Side-chain swaps in a minibinder against a bacterial phosphatase

The target is a phosphatase from Gammaproteobacteria, or possibly one domain of it.

Target sequence: MLKVLKNYYQISKMIHTSAQPTVDQFSIIKNSNIETIINLAKTDSPNAIENEAEIASENSMDYIHIPVDFEKPTATELDSFFNIMEQFSNKNVLIHCAYNWRVSCFIYLYRVVKMNISKDIAEKDMLNVWQPNETWQIFINNNIKKRDEK

Starting binder, 84 residues: MLFIAEFEEPAEAAEFVRYLQRRLREFVYVIVHPPYDEGGRRRARVEVYGFEPDPGRAREVRREFRRFVRRLYREWRRLRRARR

Here is the predicted structure of the unmutated complex.
């Protein structure tokens, strides 16, 4: 069951989020009908798995790696994430980074900006994972503000 | 900015992705597709995306990106063959 993943949080029927899975946990992920892994951690992030792409491929899953710097997230990385989420919208996806912190913020923005989910609903889910620090609050506000200013 | 490569097996694709990430750090994102069968052989497909440049230079930057990733792919293949 996916709930064994560190900092696991399910956003919707098909959208699952977590911290970095261990190598041994990929069998659980496969058996839970996950079809796509999206990794937002950098290669030097805590608990990073050097051969994660190989492990995912051996389990017949798509593997997407969009490295996001925890200290300096960018709108370009966010736009790439939006495109990936739309491309894989008909798949069961697991999105992870080191602690689910980057992911929770990127998913918040995807749900508000692209899926038109209310800020209140999306915020509750994000806050169940962590309270974003100042850097991430500024990033979130800037990317919401850009949408509103059209 | 897109470069596509196909490999004879998933382990080969993963090796290329690690090689690429060591050379380009975090200037790219990748999609590694699940293996598929073609003519009785398992194959793997990797897509490498460069983050998009300023609009005014997009065509030039995309061409340079593709050339660079292709050169890294060819270099990696030569190194892999030498290991045999």
């Amino acid at each position: 069951m996916l709930k064994v993943l560190k900092n696991y949080y399910q956003i919707s029927k098909m959208i699952h989020t977590s911290a970095q899975p261990t190598v041994d946990q990929f069998s659980i992920i496969k058996n839970s009908n996950i079809e796509t892994i999206i990794n937002l951690a950098k290669t030097d992030s805590p608990n990073a798995i050097e051969n994660e792409a190989e492990i995912a491929s051996e389990n017949s899953m798509d593997y997407i790696h969009i490295p996001v710097d925890f200290e300096k997230p960018t709108a370009t990385e966010l736009d790439s994430f939006f495109n990936i989420m739309e491309q894989f919208s008909n798949k069961n996806v697991l999105i992870h980074c080191a602690y689910n912190w980057r992911v929770s913020c990127f998913i918040y923005l995807y749900r508000v900006v692209k899926m038109n989910i209310s800020k209140d609903i999306a915020e509750k889910d994000m806050l169940n994972v962590w309270q974003p620090n100042e850097t991430w609050q500024i990033f979130i506000n800037n990317n919401i503000k850009k949408r509103d200013e059209k | 900015m897109l470069f596509i490569a196909e490999f004879e097996e998933p382990a080969e694709a993963a090796e290329f992705v690690r090689y690429l990430q060591r050379r380009l750090r975090e200037f790219v994102y990748v999609i590694v597709h699940p293996p598929y069968d073609e003519g009785g052989r398992r194959r793997a497909r990797v897509e490498v995306y460069g983050f998009e440049p300023d609009p005014g230079r997009a065509r030039e930057v995309r061409r340079e990106f593709r050339r660079f990733v292709r050169r890294l792919y060819r270099e990696w293949r030569r190194l892999r063959r030498a290991r045999r």

The site centers on a target strand, D62 to I66. On one side lie the target's E50 and E54, facing the binder's first helix, and on the other its T76, E77, S80 and I84. The binder's second strand pairs with the target strand through backbone hydrogen bonds.

All structures here are modelled, and each outcome comes from comparing computed interface scores, with nothing measured. Each mutant is compared with the reference, the best design so far. Swap positions always refer to the binder.

The mutant with V to A at position 32 is predicted to bind more weakly than the starting design, which remains the reference. Alanine keeps the backbone hydrogen bond with target Y63 but loses valine's packing against that residue. Strand pairing apparently benefits from side-chain contact as well.

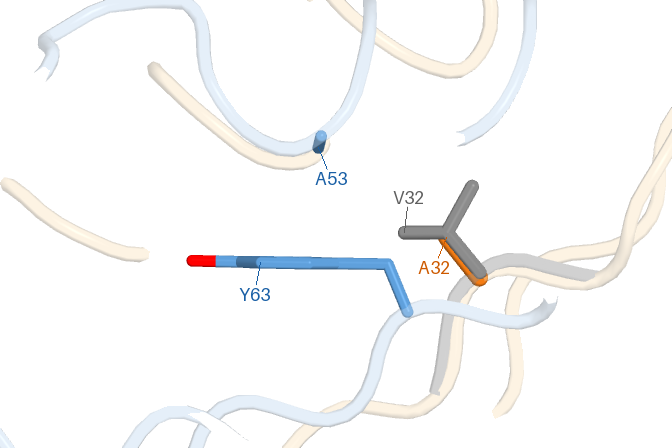
V to A at position 32 near target A53 and Y63, with the old side chain gray, the new one orange and target residues blue. Throughout, dashed lines are the polar contacts of just the one model drawn; the description keeps to bonds found in a majority of the models.

Swapping E to K at position 26 is computed to be unfavorable and is not kept. The glutamate in this loop lies against target K42, whereas lysine finds no lasting partner. Placing like charges together may be the cost. Binder P35 and F51 also lose touch with target S57 and S80, respectively.

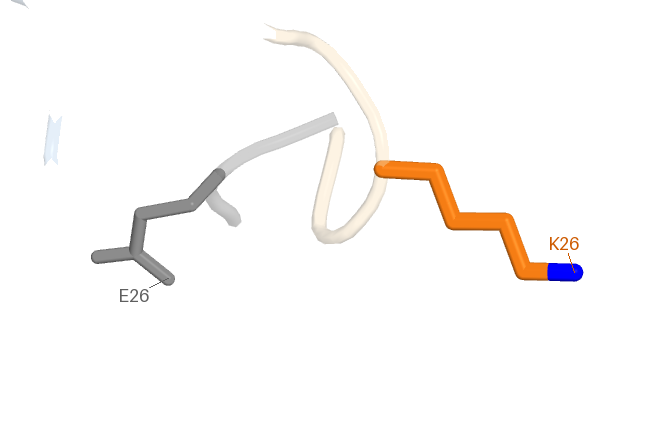
E to K at position 26, with the old binder overlaid on the new pose and no target residue near enough to draw.

With Y to N at position 29, the mutant is predicted to bind far worse and is dropped. This strand tyrosine covers target I66, S80 and I84, a mostly nonpolar patch. With asparagine, the complex cannot be placed reliably, plausibly because a short polar group cannot replace the ring.

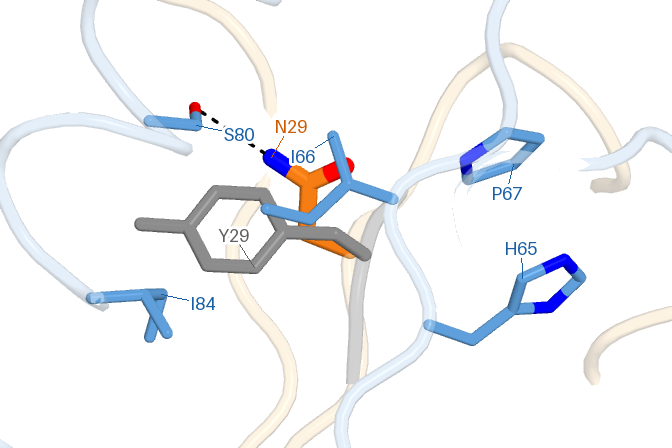
Y to N at position 29, with target H65, I66, P67, S80 and I84.

P to N at position 35 leaves the score about level, and the reference stands. Proline rests on target S57, while asparagine only grazes target S60. Binder A14, R18 and F27 gain contacts, but binder H33 and F51 lose some, so the changes may cancel.

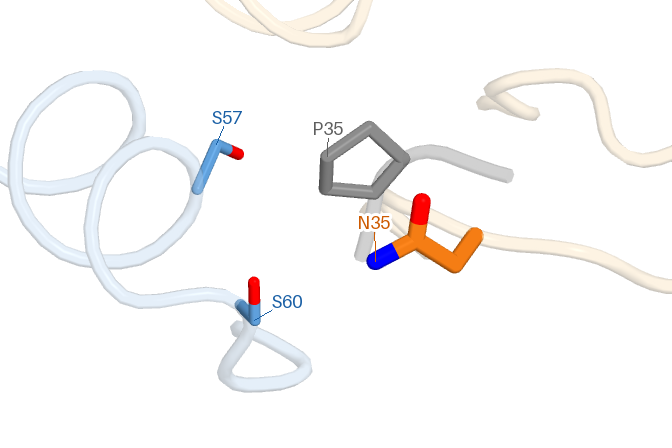
P to N at position 35, beside target S57 and S60.

The swap of H to F at position 33 is predicted to bind much more tightly, and this mutant becomes the reference. The strand histidine's hydrogen bond to target D62 gives way to a backbone hydrogen bond to target S57. That bond does not involve the ring, so the contacts explain little of the gain. Phenylalanine may help the strand settle differently.

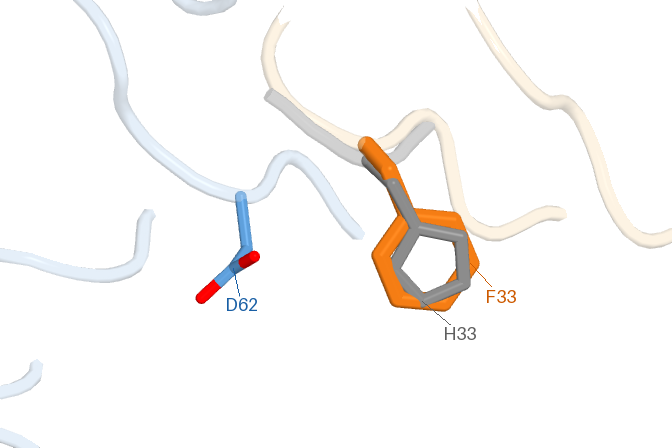
H to F at position 33, next to target D62.

Changing Q to I at position 21 is far inferior by the score and is discarded. From the first helix, glutamine hydrogen-bonds to target H65. Isoleucine has no polar group to offer and merely brushes target T43, so the missing bond is a likely part of the loss.

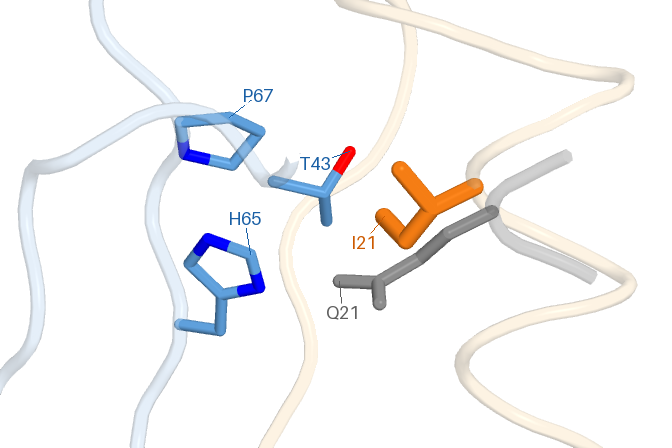
Q to I at position 21, with target T43, H65 and P67.

Y to I at position 29 is computed to be strongly unfavorable, so tyrosine stays. Isoleucine still meets target I66 but does not reach target S80 or I84. New polar contacts from binder R18 and E26 fail to compensate. Taken with the asparagine mutant, this suggests the patch needs breadth as well as nonpolar character.

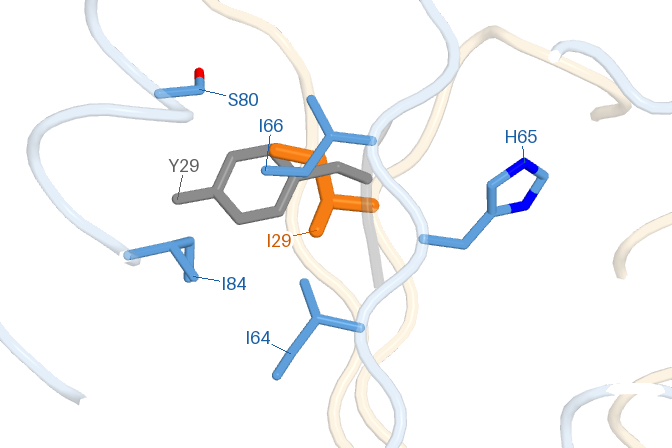
Y to I at position 29, with target I64, H65, I66, S80 and I84.

The mutant with P to K at position 10 is predicted to bind much more weakly and is set aside. In the reference, this first-helix proline sits against target S57 and E58. Lysine retains only E58, and binder F33 and P35 also let go of target S57. The compact ring may seat this end of the binder better than a flexible chain does.

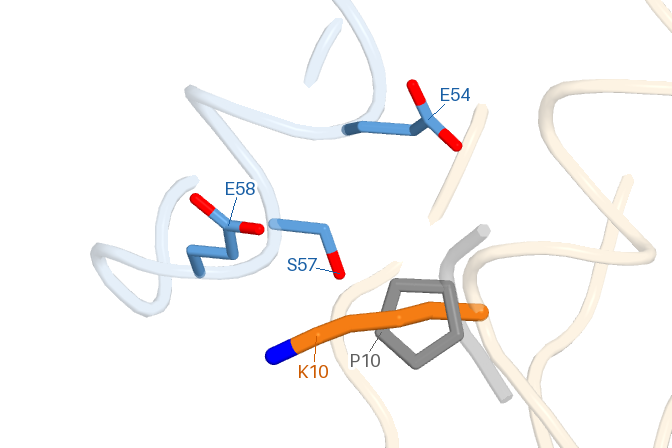
P to K at position 10, near target E54, S57 and E58.

For V to I at position 30, the prediction is much worse binding, and valine is retained. Both residues pair with target H65 through the backbone, so the local contacts do not explain the drop. Binder F51 comes away from target E77 and S80, hinting that the extra bulk disturbs the fit, although binder R22 gains a salt bridge with target E50.

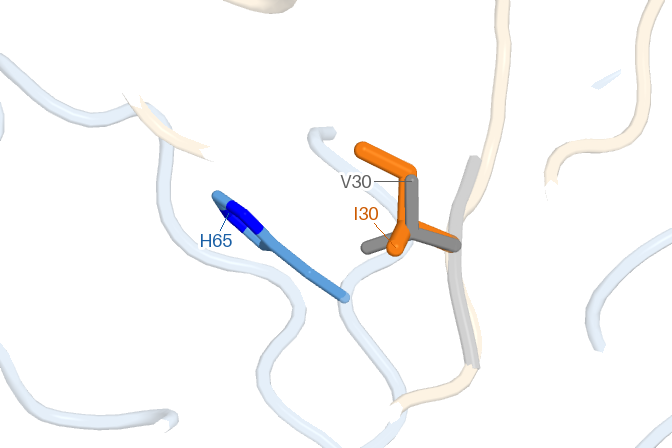
V to I at position 30, beside target H65.

Y to P at position 29 is far inferior by the score, leaving the reference unchanged. Tyrosine's cover of target I66, S80 and I84 gives way to a complex with no dependable placement. Proline is small, like the other replacements here by comparison with tyrosine, and its constrained backbone may also distort the strand.

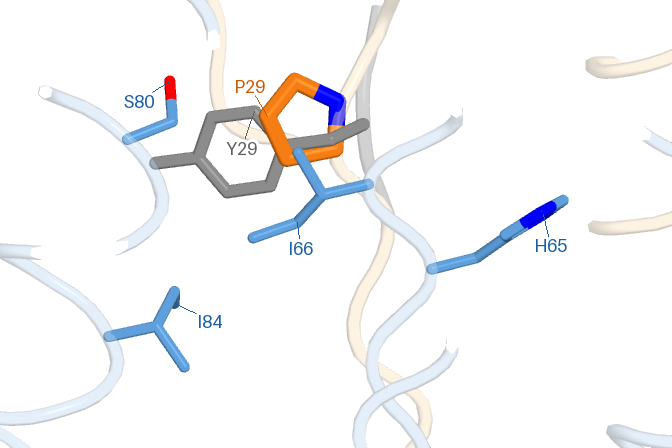
Y to P at position 29, with target H65, I66, S80 and I84.

Swapping Q to H at position 21 is predicted to weaken binding and is not adopted. Histidine preserves the hydrogen bond to target H65 and adds contact with that residue and target T43. The penalty is smaller than for isoleucine, consistent with the bond mattering, but a rigid ring may fit less well than a flexible chain.

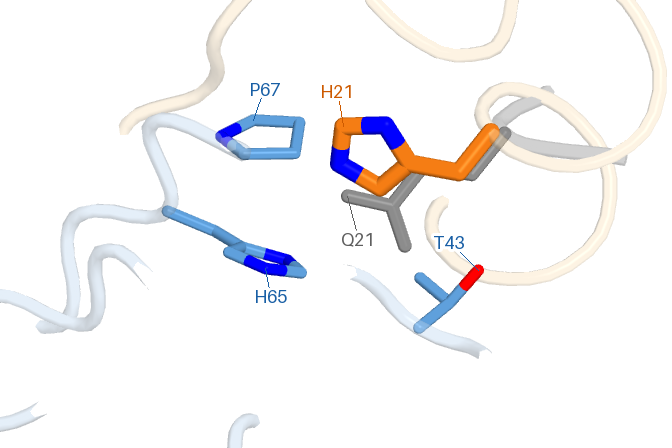
Q to H at position 21, with target T43, H65 and P67.

I to V at position 31 is computed to be unfavorable, and isoleucine stays. In the reference it lies against target I64, I84 and F88, while valine reaches only I64. A single methylene group seems to matter for spanning this hydrophobic cluster. Binder F33 also loses its bond to target S57.

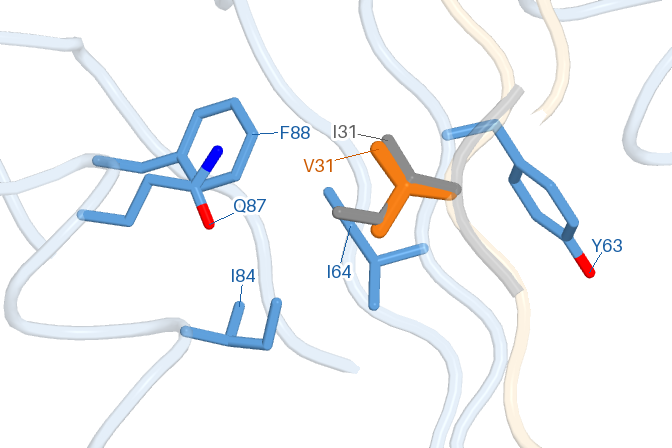
I to V at position 31, with target Y63, I64, I84, Q87 and F88.

With R to V at position 18, the mutant is predicted to bind worse and is not carried forward. Both side chains touch target E50 from the first helix, but binder P10 and F33 lose their hold around target S57. Valine removes a positive charge near an acidic surface and suits helices poorly, and either could contribute.

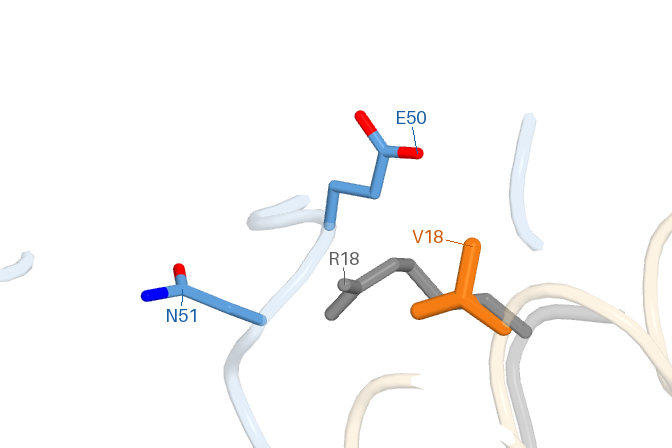
R to V at position 18, near target E50 and N51.

P to R at position 34 is superior by the score and gives the new reference. Proline contacts target S60, M61 and D62, whereas arginine lies along D62 and extends to target F88. The whole binder shifts: its A14 meets target A53 and its V17 meets target A53 and Y63, while its P10 leaves target S57 and E58 and its Y29 leaves target I66. The gain may come from this reseating as much as from arginine itself.

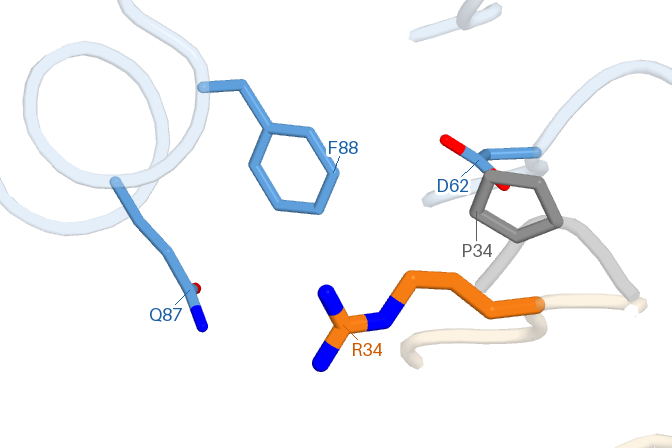
P to R at position 34, with the old binder overlaid on the new pose and target D62, Q87 and F88 drawn.

The mutant with F to L at position 51 is predicted to bind more tightly and takes over as the reference. In the shifted pose, this loop phenylalanine touches only target T76, while leucine fits against T76, E77 and S80. Binder V28 also reaches target E77, though binder R34 leaves target D62. The smaller, more adaptable side chain probably sits closer to this helix.

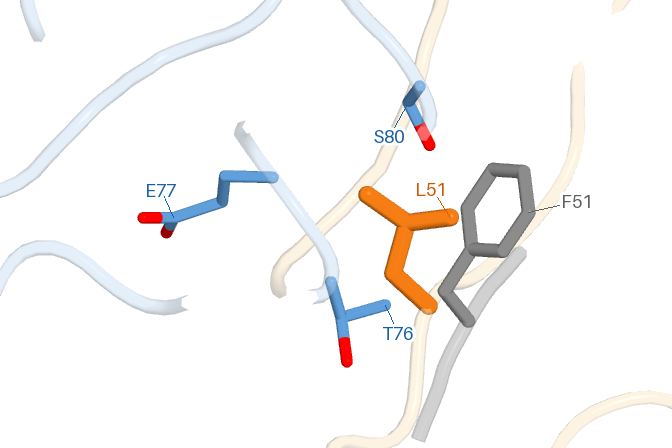
F to L at position 51, against target T76, E77 and S80.

V to D at position 17 is computed to be highly unfavorable and is dropped. From the first helix, valine nestles against target A53 and Y63. Aspartate hardly reaches A53, and binder Q21 loses its hydrogen bond to target Y63. A carboxylate is probably costly to bury on this nonpolar spot, especially with target acids nearby.

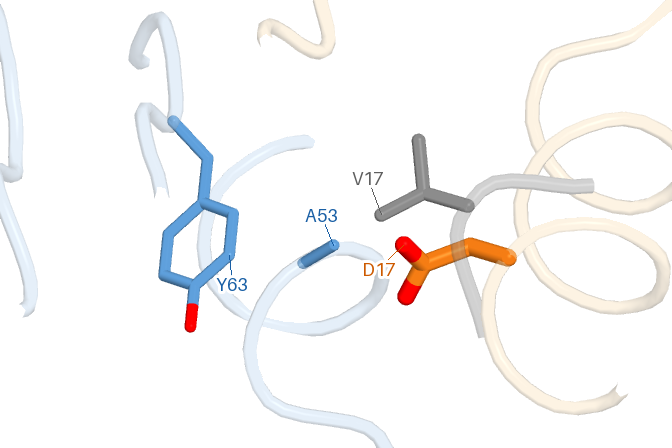
V to D at position 17, beside target A53 and Y63.

Changing V to T at position 28 makes little difference to the score, so valine remains. Both loop residues rest on target E77. They have nearly the same shape, and the contact seems indifferent to a hydroxyl replacing a methyl.

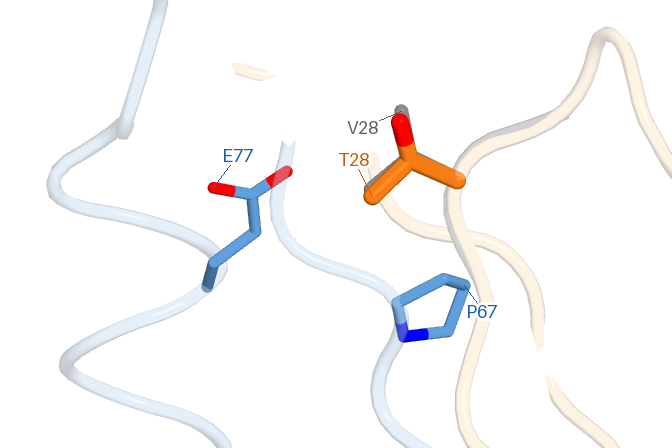
V to T at position 28, near target P67 and E77.

Q to E at position 21 is predicted to bind about as well, and the reference holds. Glutamine now hydrogen-bonds to both target Y63 and H65 and lies against H65, and glutamate does the same. Alongside isoleucine and histidine, tested in the earlier pose, this suggests that shape and hydrogen bonding matter more here than charge.

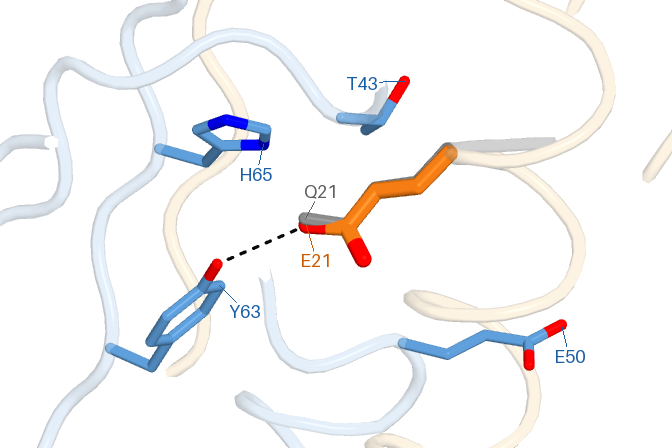
Q to E at position 21, with target T43, E50, Y63 and H65.

I to V at position 4 is computed to be neutral and is not kept. Neither residue makes lasting contact with the target from the first strand, so little effect is expected.

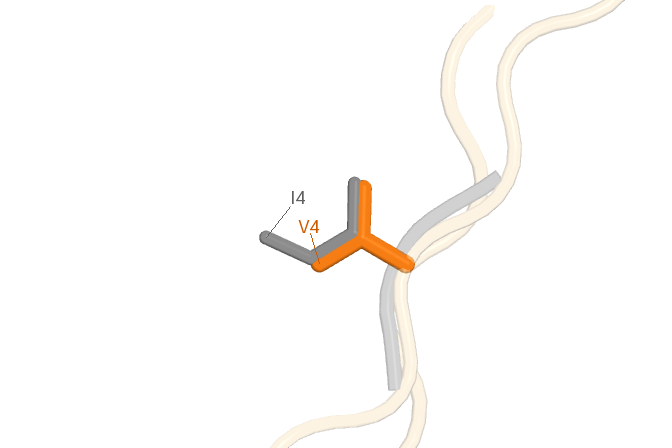
I to V at position 4, with no target residue near enough to draw.

The best design carries H to F at position 33, P to R at position 34 and F to L at position 51. It is predicted to bind far more tightly than the start, with a confidently modelled interface.

Final binder: MLFIAEFEEPAEAAEFVRYLQRRLREFVYVIVFRPYDEGGRRRARVEVYGLEPDPGRAREVRREFRRFVRRLYREWRRLRRARR

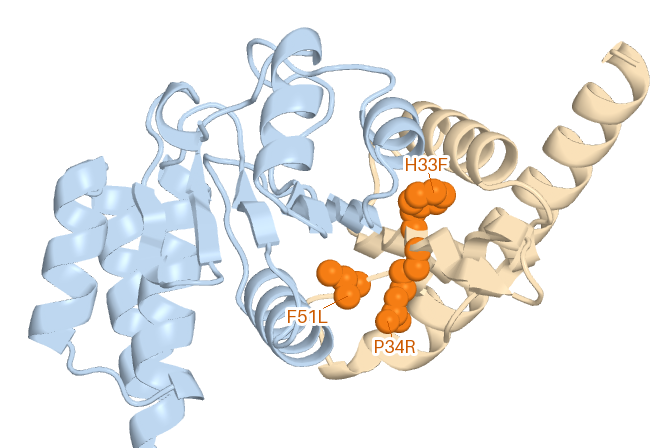
The final complex, with the target pale blue, the binder pale orange and side chains that differ from the start as orange spheres.

The predictions favor a binder that pairs a strand with target Y63 and H65 and supports it with nonpolar packing. In the final model, binder F33 and I31 make those backbone bonds, a one-residue slip from V32 and V30 at the start. Binder V30 now covers target I66 and I84, V32 meets target I64, and Y29 lies against target H65 and P67. The preferences for tyrosine at 29, valine at 30 and 32, and isoleucine at 31 come from the earlier alignment and may not transfer exactly.

Around the strand, the models favor phenylalanine at binder position 33, arginine at 34 reaching target F88, and leucine at 51 against target T76, E77 and S80. The binder's helix does best with a nonpolar residue at 17 and a flexible hydrogen-bonding one, glutamine or glutamate, at 21. Its R18 and R22 form salt bridges with target E54 and E50, respectively. Positions 4, 28 and 35 tolerate the swaps tried. The predictions argue against shrinking side chains at 29, 31 and 32, enlarging 30, placing an acid at 17, removing the polar group at 21 and, in the earlier pose, using valine at 18 or lysine at 10 or 26.